# A minibinder on the sheet of a lipocalin-like protein

The surface covered by the binder is a run of neighbouring β-strands and their loops, where threonines and branched hydrophobic side chains lie among glutamines and charged residues. It belongs to a lipocalin-like domain-containing protein from Bacteroidota, and the sequence used may be one domain of that protein.

Target sequence: MKTLLAGFAVAIAALACTNGSAEQSTTTPALVGTWQLQRGTLIEKGDTTVTDYTKKVSFIKIINDTHFAFMQHDLNKGADSTAVFVAGGGRYELNGNQYTEHLEYCNDRQWEGHDFTFTITLKGDTLVQQGVEKIEKAGIDRLNIEQYVRVKP

Starting binder, 69 residues: RRRRRRRTIPVYVLLAIDDDGNLLLEAVIDANITEEELEEHVEELRREAREEYGTDDPEIEVNEYEVSA

The predicted pose of the binder on its target:
């Protein structure tokens, strides 16, 4: 479905603003936004695990001009053995389709201080992220494929 | 006798993506194959995406990674 840019009620304000001076400074990278994780695929030690993030959990990633942050929780208020809460964040860099996260904050502290580079495919409101996550001291060595959709205001 | 440690293997990750950017199908394949064999996998994934989702001409992205065996 083609997405139309509605919201140009341009009319106003700043007629001058919409045309002008702001155009060069208001270009927002297409990656900026809030993204809802739909599906994750992990490949680790010959095993493939597919997780449907649209059920029982909610995972978002917020990306602004300089930083990313993610958080995940179970949808049962942490009330049983399936409780989950994950959070992390840091700075990122984007070079073409190469997206590098510097994971500076994480509730699992073993992940902190590591960099992860992913290949991303961004089409409108859909983001696919894939790459190897490796932390030798923690025994982590896996390929992670994640599909996100943009959260609309 | 020297024992070779193999900690990773090369794989291709194939993603079938529609015009709206939705990830339809994915396949992970041992990359120790010929270019002709890779193309066969690409075409099979394309065919499966057309049959399962009805998409006209899905894009097949191919990326290579080293993963733990």
């Amino acid at each position: 479905m083609k997405t139309l840019l509605a919201g140009f009620a341009v009319a106003i304000a700043a007629l001058a603003c919409t045309n002008g001076s702001a155009e060069q400074s208001t270009t927002t990278p297409a990656l900026v936004g809030t993204w809802q994780l739909q599906r994750g695929t992990l490949i680790e030690k010959g095993d493939t695990t597919v997780t449907d993030y649209t059920k029982k959990v909610s995972f978002i990633k917020i990306i602004n001009d300089t930083h990313f942050a993610f958080m995940q929780h179970d949808l049962n208020k942490g009330a049983d053995s399936t409780a989950v809460f994950v959070a992390g964040g840091g700075r990122y860099e984007l070079n073409g389709n190469q997206y590098t996260e510097h994971l500076e904050y994480c509730n699992d502290r073993q992940w902190e201080g590591h960099d992860f580079t992913f290949t991303i495919t961004l089409k409108g409101d859909t983001l696919v992220q894939q790459g190897v996550e490796k932390i030798e001291k923690a025994g982590i060595d896996r390929l992670n494929i994640e599909q996100y959709v943009r959260v609309k205001p | 006798r020297r024992r070779r440690r193999r900690r990773t293997i090369p794989v291709y990750v194939l993603l079938a993506i529609d015009d709206d950017g939705n990830l339809l199908l994915e396949a992970v394949i041992d990359a120790n194959i010929t270019e002709e064999e890779l193309e066969e996998h690409v075409e099979e994934l394309r065919r499966e995406a057309r049959e399962e989702y009805g998409t006209d001409d899905p894009e097949i992205e191919v990326n290579e990674y080293e993963v733990s065996a």

All structures and binding outcomes here are computational estimates, and none has been measured. Each candidate makes one or more swaps in the best design so far and is compared with it. Swapped residues always belong to the binder.

## The second strand and the target's Thr41

With asparagine in place of Glu26, predicted affinity goes down. The glutamate, on the binder's second strand, forms a salt bridge with the target's Arg39 and both hydrogen-bonds to and lies against Thr41. Shorter and uncharged, asparagine cannot keep the salt bridge, but the model finds no reliable placement for this candidate, so its contacts are unknown.

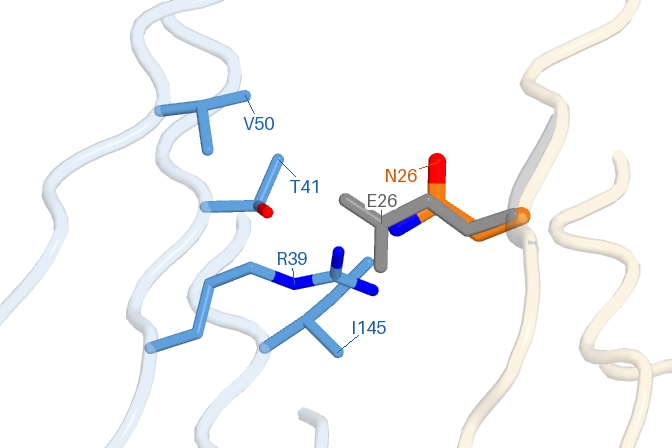
Asparagine in place of Glu26, overlaid on the earlier pose near the target's Arg39 and Thr41, with the old side chain gray, the new one orange and target residues blue. The close-ups each come from a single predicted structure, whose polar contacts are dashed; the text follows the consensus of the predictions, so the two can differ.

Leucine in place of Glu26 is predicted to improve binding. It gives up the polar bonds and rests against the target's Thr41 and Ile145, while the binder shifts and its Ser68 meets the target's Lys45. The salt bridge is therefore dispensable, apparently when a nonpolar side chain can cover the threonine's methyl group and the isoleucine. Leu26 is carried forward.

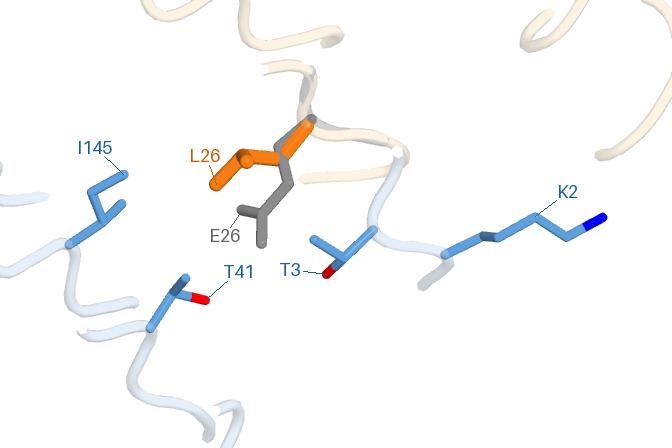
Leucine in place of Glu26, with the target's Thr41 and Ile145.

Once glutamine stands in place of Ala31, the binder is expected to grip about as tightly as the best design so far. This loop position loses a backbone hydrogen bond with the target's Ala9, while the binder's Asn63 gains one to the target's Gln130. The changes may offset each other, and Ala31 stays.

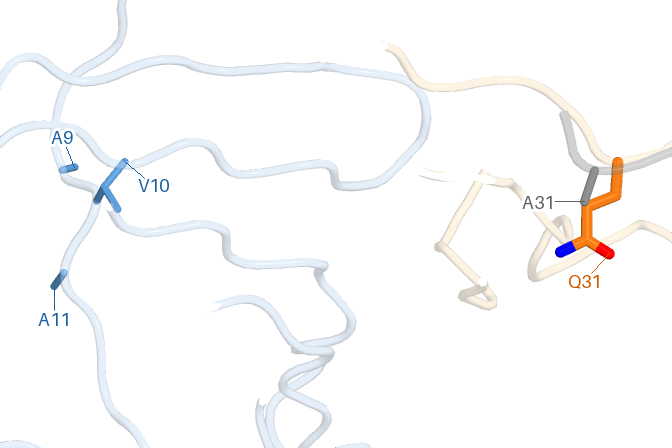
Glutamine in place of Ala31, beside the target's Ala9, Val10 and Ala11.

## The third strand and the loop by the target's Lys123

With proline in place of Asp30, isoleucine in place of Pro58 and phenylalanine in place of Tyr65, predicted affinity rises. Phe65, on the third strand, loses tyrosine's hydrogen bond to the target's Gln130 but still covers Gln130, Gly131, Val132 and Leu143, a patch that suits an aromatic ring. Position 30 loses its backbone bond to the target's Gly7, and position 58 has no lasting contact before or after.

As the binder shifts, its Ile17 and Asp20 loosen from the target's Lys123 and Thr126, and its Ser68 loses a bond to the target's Lys45 backbone and gains one to Asp141. No single swap can be credited, and all three are kept.

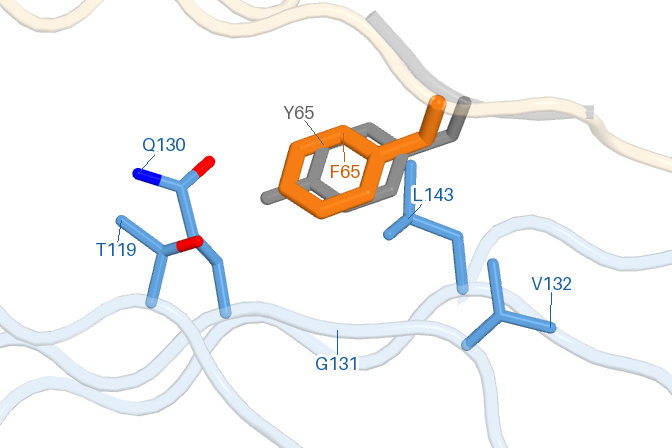
Phenylalanine in place of Tyr65, with the target's Gln130, Gly131, Val132 and Leu143.

Asparagine in place of both Asp20 and Leu23, with isoleucine in place of Val67, is predicted to impair binding. Leu23 lies against the target's Val128 and Gln147, which Asn23 only grazes. Position 20 remains marginal, and position 67 stays on the target's Leu143. Lost nonpolar cover at 23 is a plausible cause, though it is not tested separately.

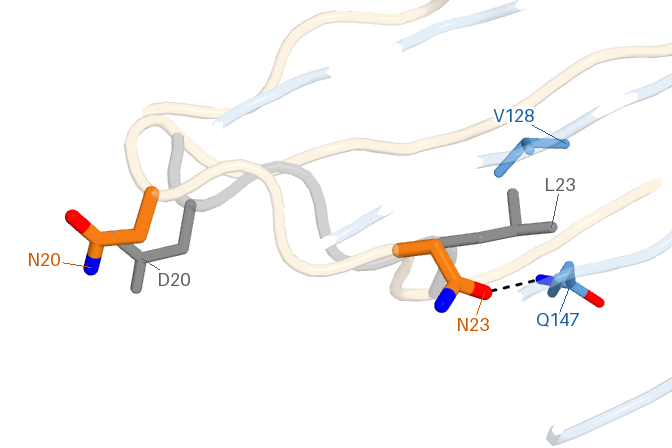
Asparagine in place of Leu23 and Asp20, with the target's Val128 and Gln147.

Given lysine in place of Leu26, alanine in place of Glu61 and asparagine in place of Ser68, the binder is predicted to hold far more loosely. Lys26 leaves the target's Ile145 for a hydrogen bond with Thr41, bringing a positive charge to a site near Arg39. Ala61 loses glutamate's hydrogen bond and packing with the target's Thr121. Asn68 touches the target's Lys45 and Asp141 and pairs with the Lys45 backbone, which seemingly cannot compensate.

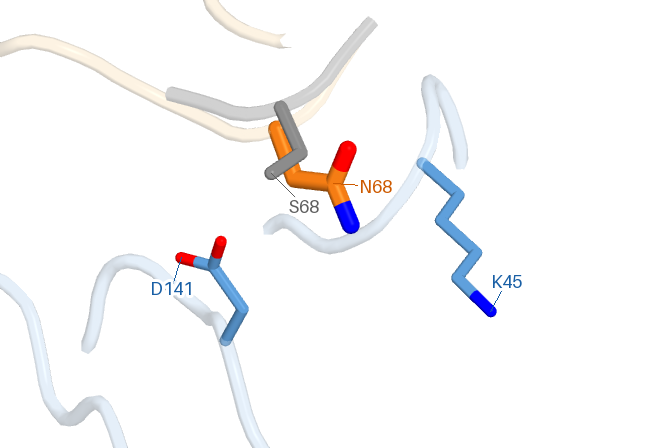
Asparagine in place of Ser68, with the target's Lys45 and Asp141.

With glutamate in place of Asp19, predicted affinity stays about the same. A glancing contact with the target's Lys123 becomes a hydrogen bond involving the backbone. Such a bond may be worth little in a loop where water can compete, and Asp19 is retained.

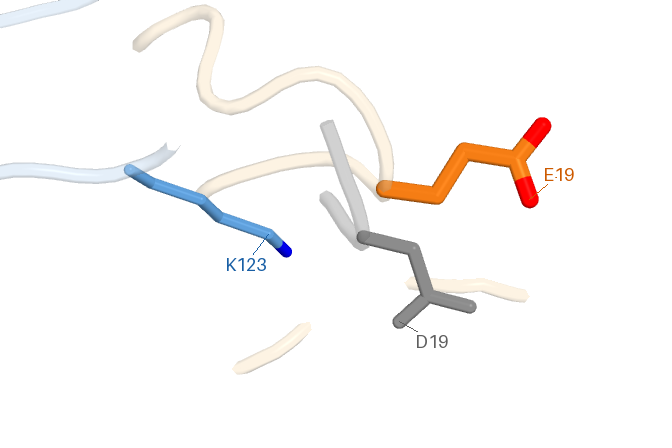
Glutamate in place of Asp19, with the target's Lys123.

Glutamate in place of Asp20, proline in place of Glu59 and leucine in place of Glu61 are together expected to weaken binding. The binder adopts a different pose, in which positions 20 and 59 lose their faint contacts around the target's Lys123 and Leu61 only brushes Thr121. Proline, lacking a backbone NH, may also disturb the third strand, so leucine cannot be judged alone.

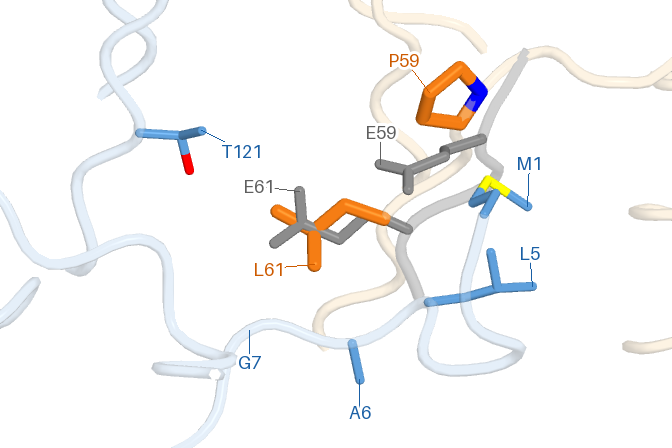
Leucine in place of Glu61 and proline in place of Glu59, with the target's Thr121 and N-terminal residues including Leu5.

With valine in place of both Ile17 and Leu23, and histidine in place of Asn63, the modelled grip is far looser. The smaller valines lose a light touch on the target's Thr121 and the contact with Val128, respectively. His63 still lies on the target's Gln130, but the binder's Glu61 no longer rests against Thr121. Thinner cover of this area may explain the drop.

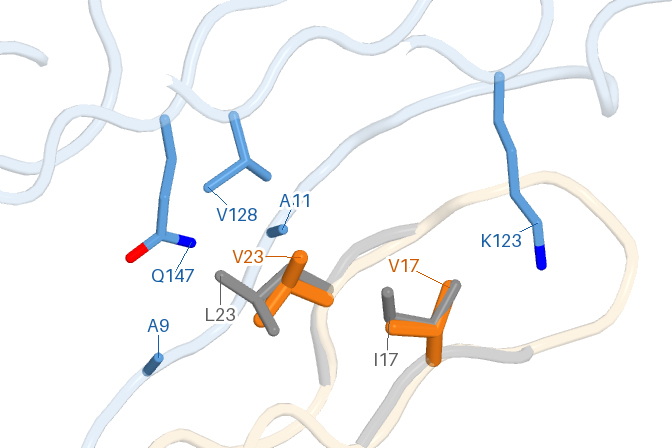
Valine in place of Leu23 and Ile17, with the target's Lys123, Val128 and Gln147.

## Contacts with the target's Ile43, Thr126 and Val128

For isoleucine in place of Val28, predicted affinity is essentially unchanged. Both branched side chains sit against the target's Ile43, and the extra carbon finds no new partner. Val28 stays.

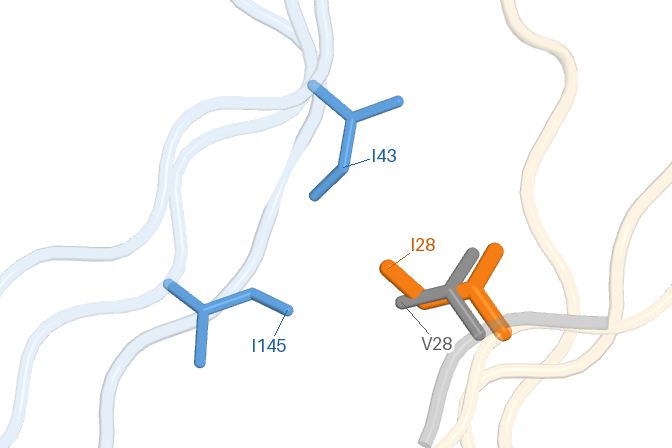
Isoleucine in place of Val28, with the target's Ile43 and Ile145.

Serine in place of Asn22 makes no appreciable difference to predicted binding. Either small polar residue merely skims the target's Thr126 from the loop, and the swap is not kept.

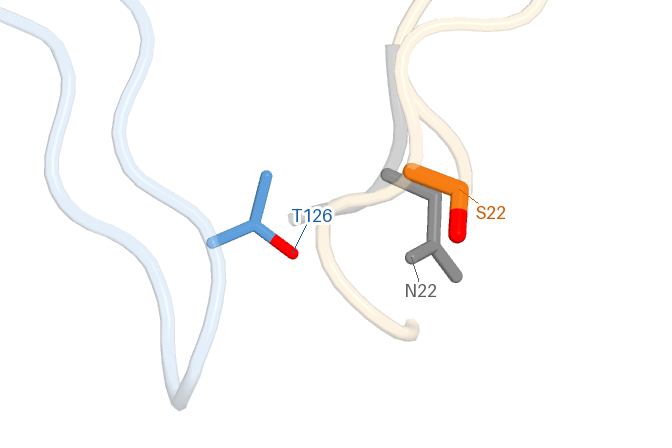
Serine in place of Asn22, with the target's Thr126.

With valine in place of Leu23 as the only swap, the binder is expected to hold about as tightly as the best design so far. Valine loses the target's Val128 but keeps Gln147. The earlier large drop therefore seems to require the swap at 17 or 63, or some combination. Leu23 remains.

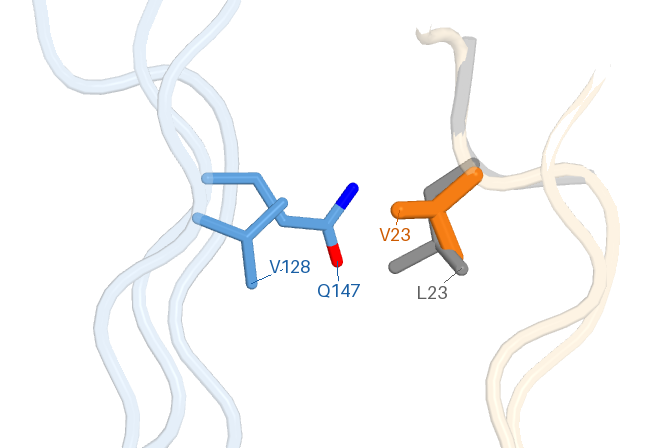
Valine in place of Leu23, with the target's Val128 and Gln147.

## Around the target's Thr121

With glutamine in place of Glu61, predicted affinity falls. Glutamine keeps the hydrogen bond to the target's Thr121 and adds one to Gln130, but no longer lies against the threonine, although the binder's Ile17 now does. Extra hydrogen bonding evidently does not ensure a tighter predicted grip, and the lost packing or lost charge at 61 may matter more.

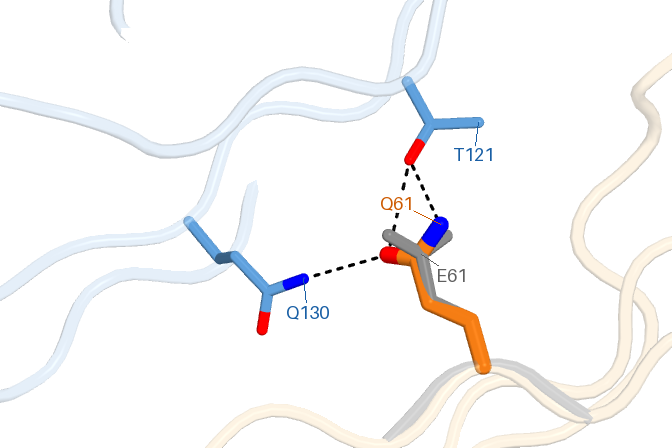
Glutamine in place of Glu61, with the target's Thr121 and Gln130.

Phenylalanine in place of Ile17 is predicted to strengthen binding. Isoleucine, on the first strand, scarcely reaches the target's Thr121 and Lys123, whereas the ring settles against both and against Val128, with the binder in a different pose. Its broad face likely suits the methyl groups and the lysine's hydrocarbon stem. Phe17 is carried forward.

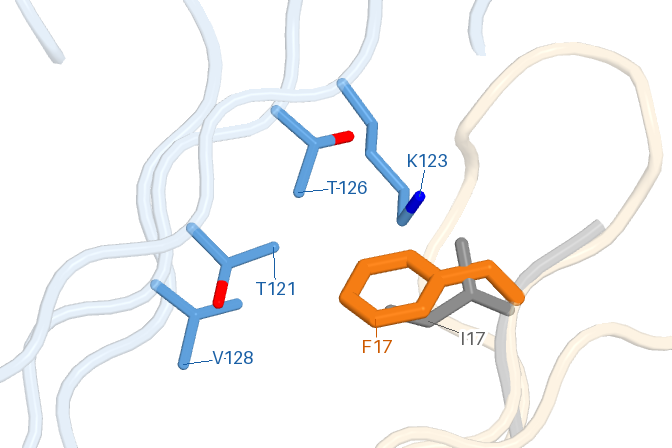
Phenylalanine in place of Ile17, with the target's Thr121, Lys123, Thr126 and Val128.

## Along the binder's strands

With arginine in place of Glu64, the predicted grip is much as before. Neither side chain makes a lasting contact with the target, which may be why reversing the charge matters so little. Glu64 stays.

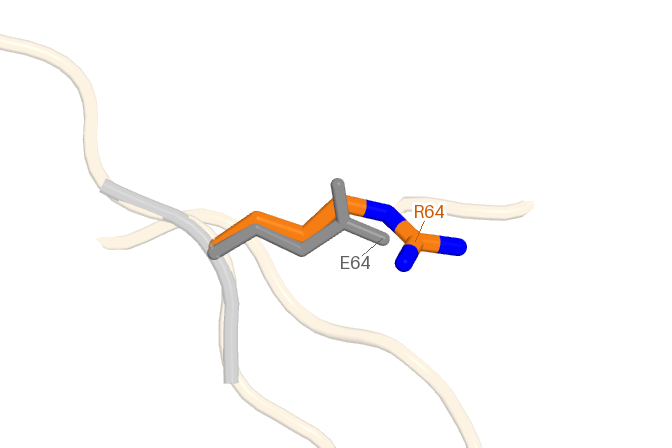
Arginine in place of Glu64, with no target residue close enough to be drawn.

For tyrosine in place of Leu24, predicted affinity declines. Leucine only brushes the target's Ala14 and Ala16, and tyrosine has no stable partner there. So small a change in contacts does not explain the result.

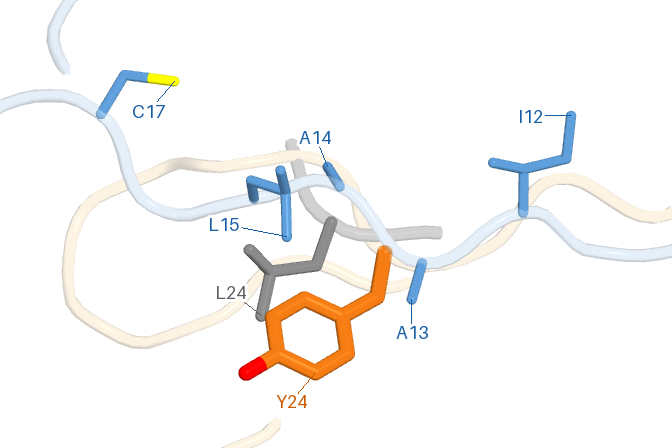
Tyrosine in place of Leu24, near the target's Ile12, Ala14 and Leu15.

Threonine in place of Val13, aspartate in place of Asn32 and phenylalanine in place of Glu61 are together expected to improve binding. Position 13 trades packing on the target's Ile145 for a hydrogen bond to Gln130, while position 32 remains without a steady partner. Phe61 gives up the hydrogen bond to the target's Thr121 but lies against it, unlike the alanine, leucine and glutamine tried there.

The binder's Phe17 also reaches the target's Thr126, and its Asn63 leaves Gln130. Covering Thr121 may be what position 61 needs, but the gain belongs to the three swaps jointly, and all are kept.

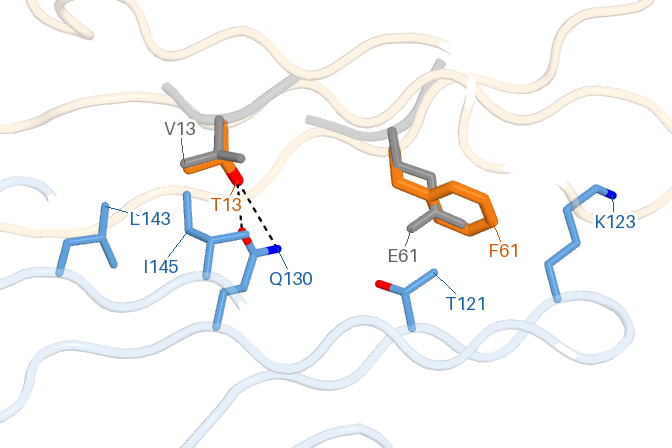
Threonine in place of Val13 and phenylalanine in place of Glu61, with the target's Thr121, Gln130 and Ile145.

Once lysine stands in place of Glu66, the binder is expected to grip about as tightly as the best design so far. Both residues only graze the target's uncharged Val132, and Glu66 is retained.

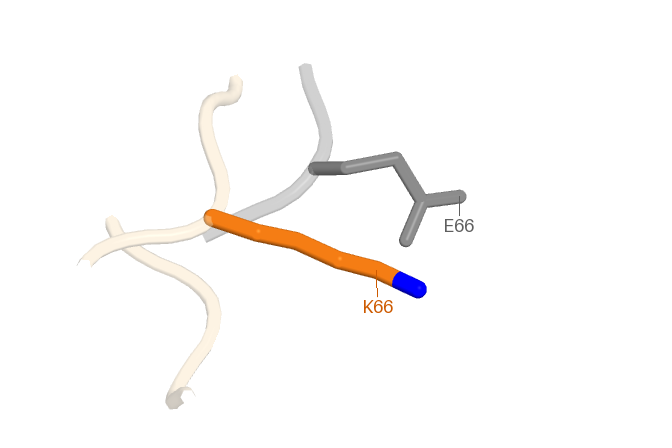
Lysine in place of Glu66, with no target residue close enough to be drawn.

With isoleucine in place of Leu26, predicted affinity holds roughly steady. Either isomer rests on the target's Ile145, although with isoleucine the binder's Val28 slips off the target's Ile43. The site appears to accept both nonpolar shapes, and Leu26 stays.

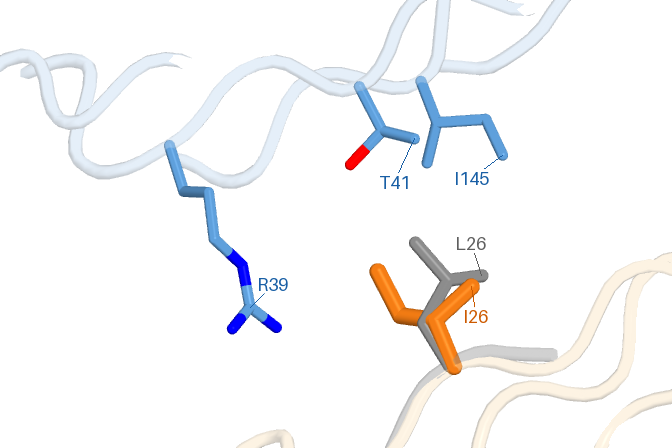
Isoleucine in place of Leu26, with the target's Arg39, Thr41 and Ile145.

## The whole interface

The best design overall carries Thr13, Phe17, Leu26, Pro30, Asp32, Ile58, Phe61 and Phe65. Its predicted binding is far better than that of the starting design, and its interface is modelled with confidence.

Final binder: RRRRRRRTIPVYTLLAFDDDGNLLLLAVIPADITEEELEEHVEELRREAREEYGTDDIEIFVNEFEVSA

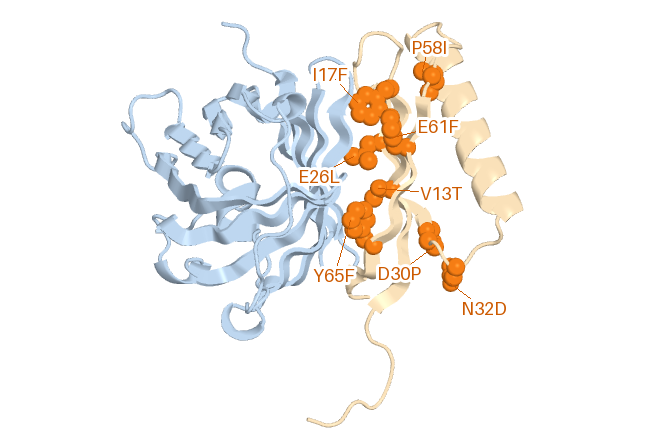
The final complex, with the target pale blue, the binder pale orange and side chains that differ from the start as orange spheres.

The predictions favor broad nonpolar cover of the target's strands. The clearest evidence, from single swaps, is for an aromatic ring at binder position 17, over the target's Thr121, Lys123, Thr126 and Val128, and for leucine or isoleucine at 26, against Ile145. Phenylalanines at 61, on the target's Thr121, and at 65, over Thr119, Gln130, Gly131 and Leu143, fit this picture but are supported only in combination. Aliphatic residues at 15, 23, 28 and 67 cover the target's Val128, Gln147, Ile43 and Leu143, respectively.

Polar contacts complete the modelled interface. The binder's Thr13 and Ser68 hydrogen-bond to the target's Gln130 and Asp141, its Gly21 makes a backbone bond to Thr126, and its Glu59 forms a salt bridge with Lys123. Positions 19, 22, 31, 64 and 66 tolerate the swaps tried.

The predictions argue against asparagine at 26, glutamine at 61 and tyrosine at 24. Less directly, they discourage lysine at 26, asparagine at 23, a smaller side chain at 17 or 61 and proline at 59. On this surface, they generally favor keeping close packing over trading it for another hydrogen bond.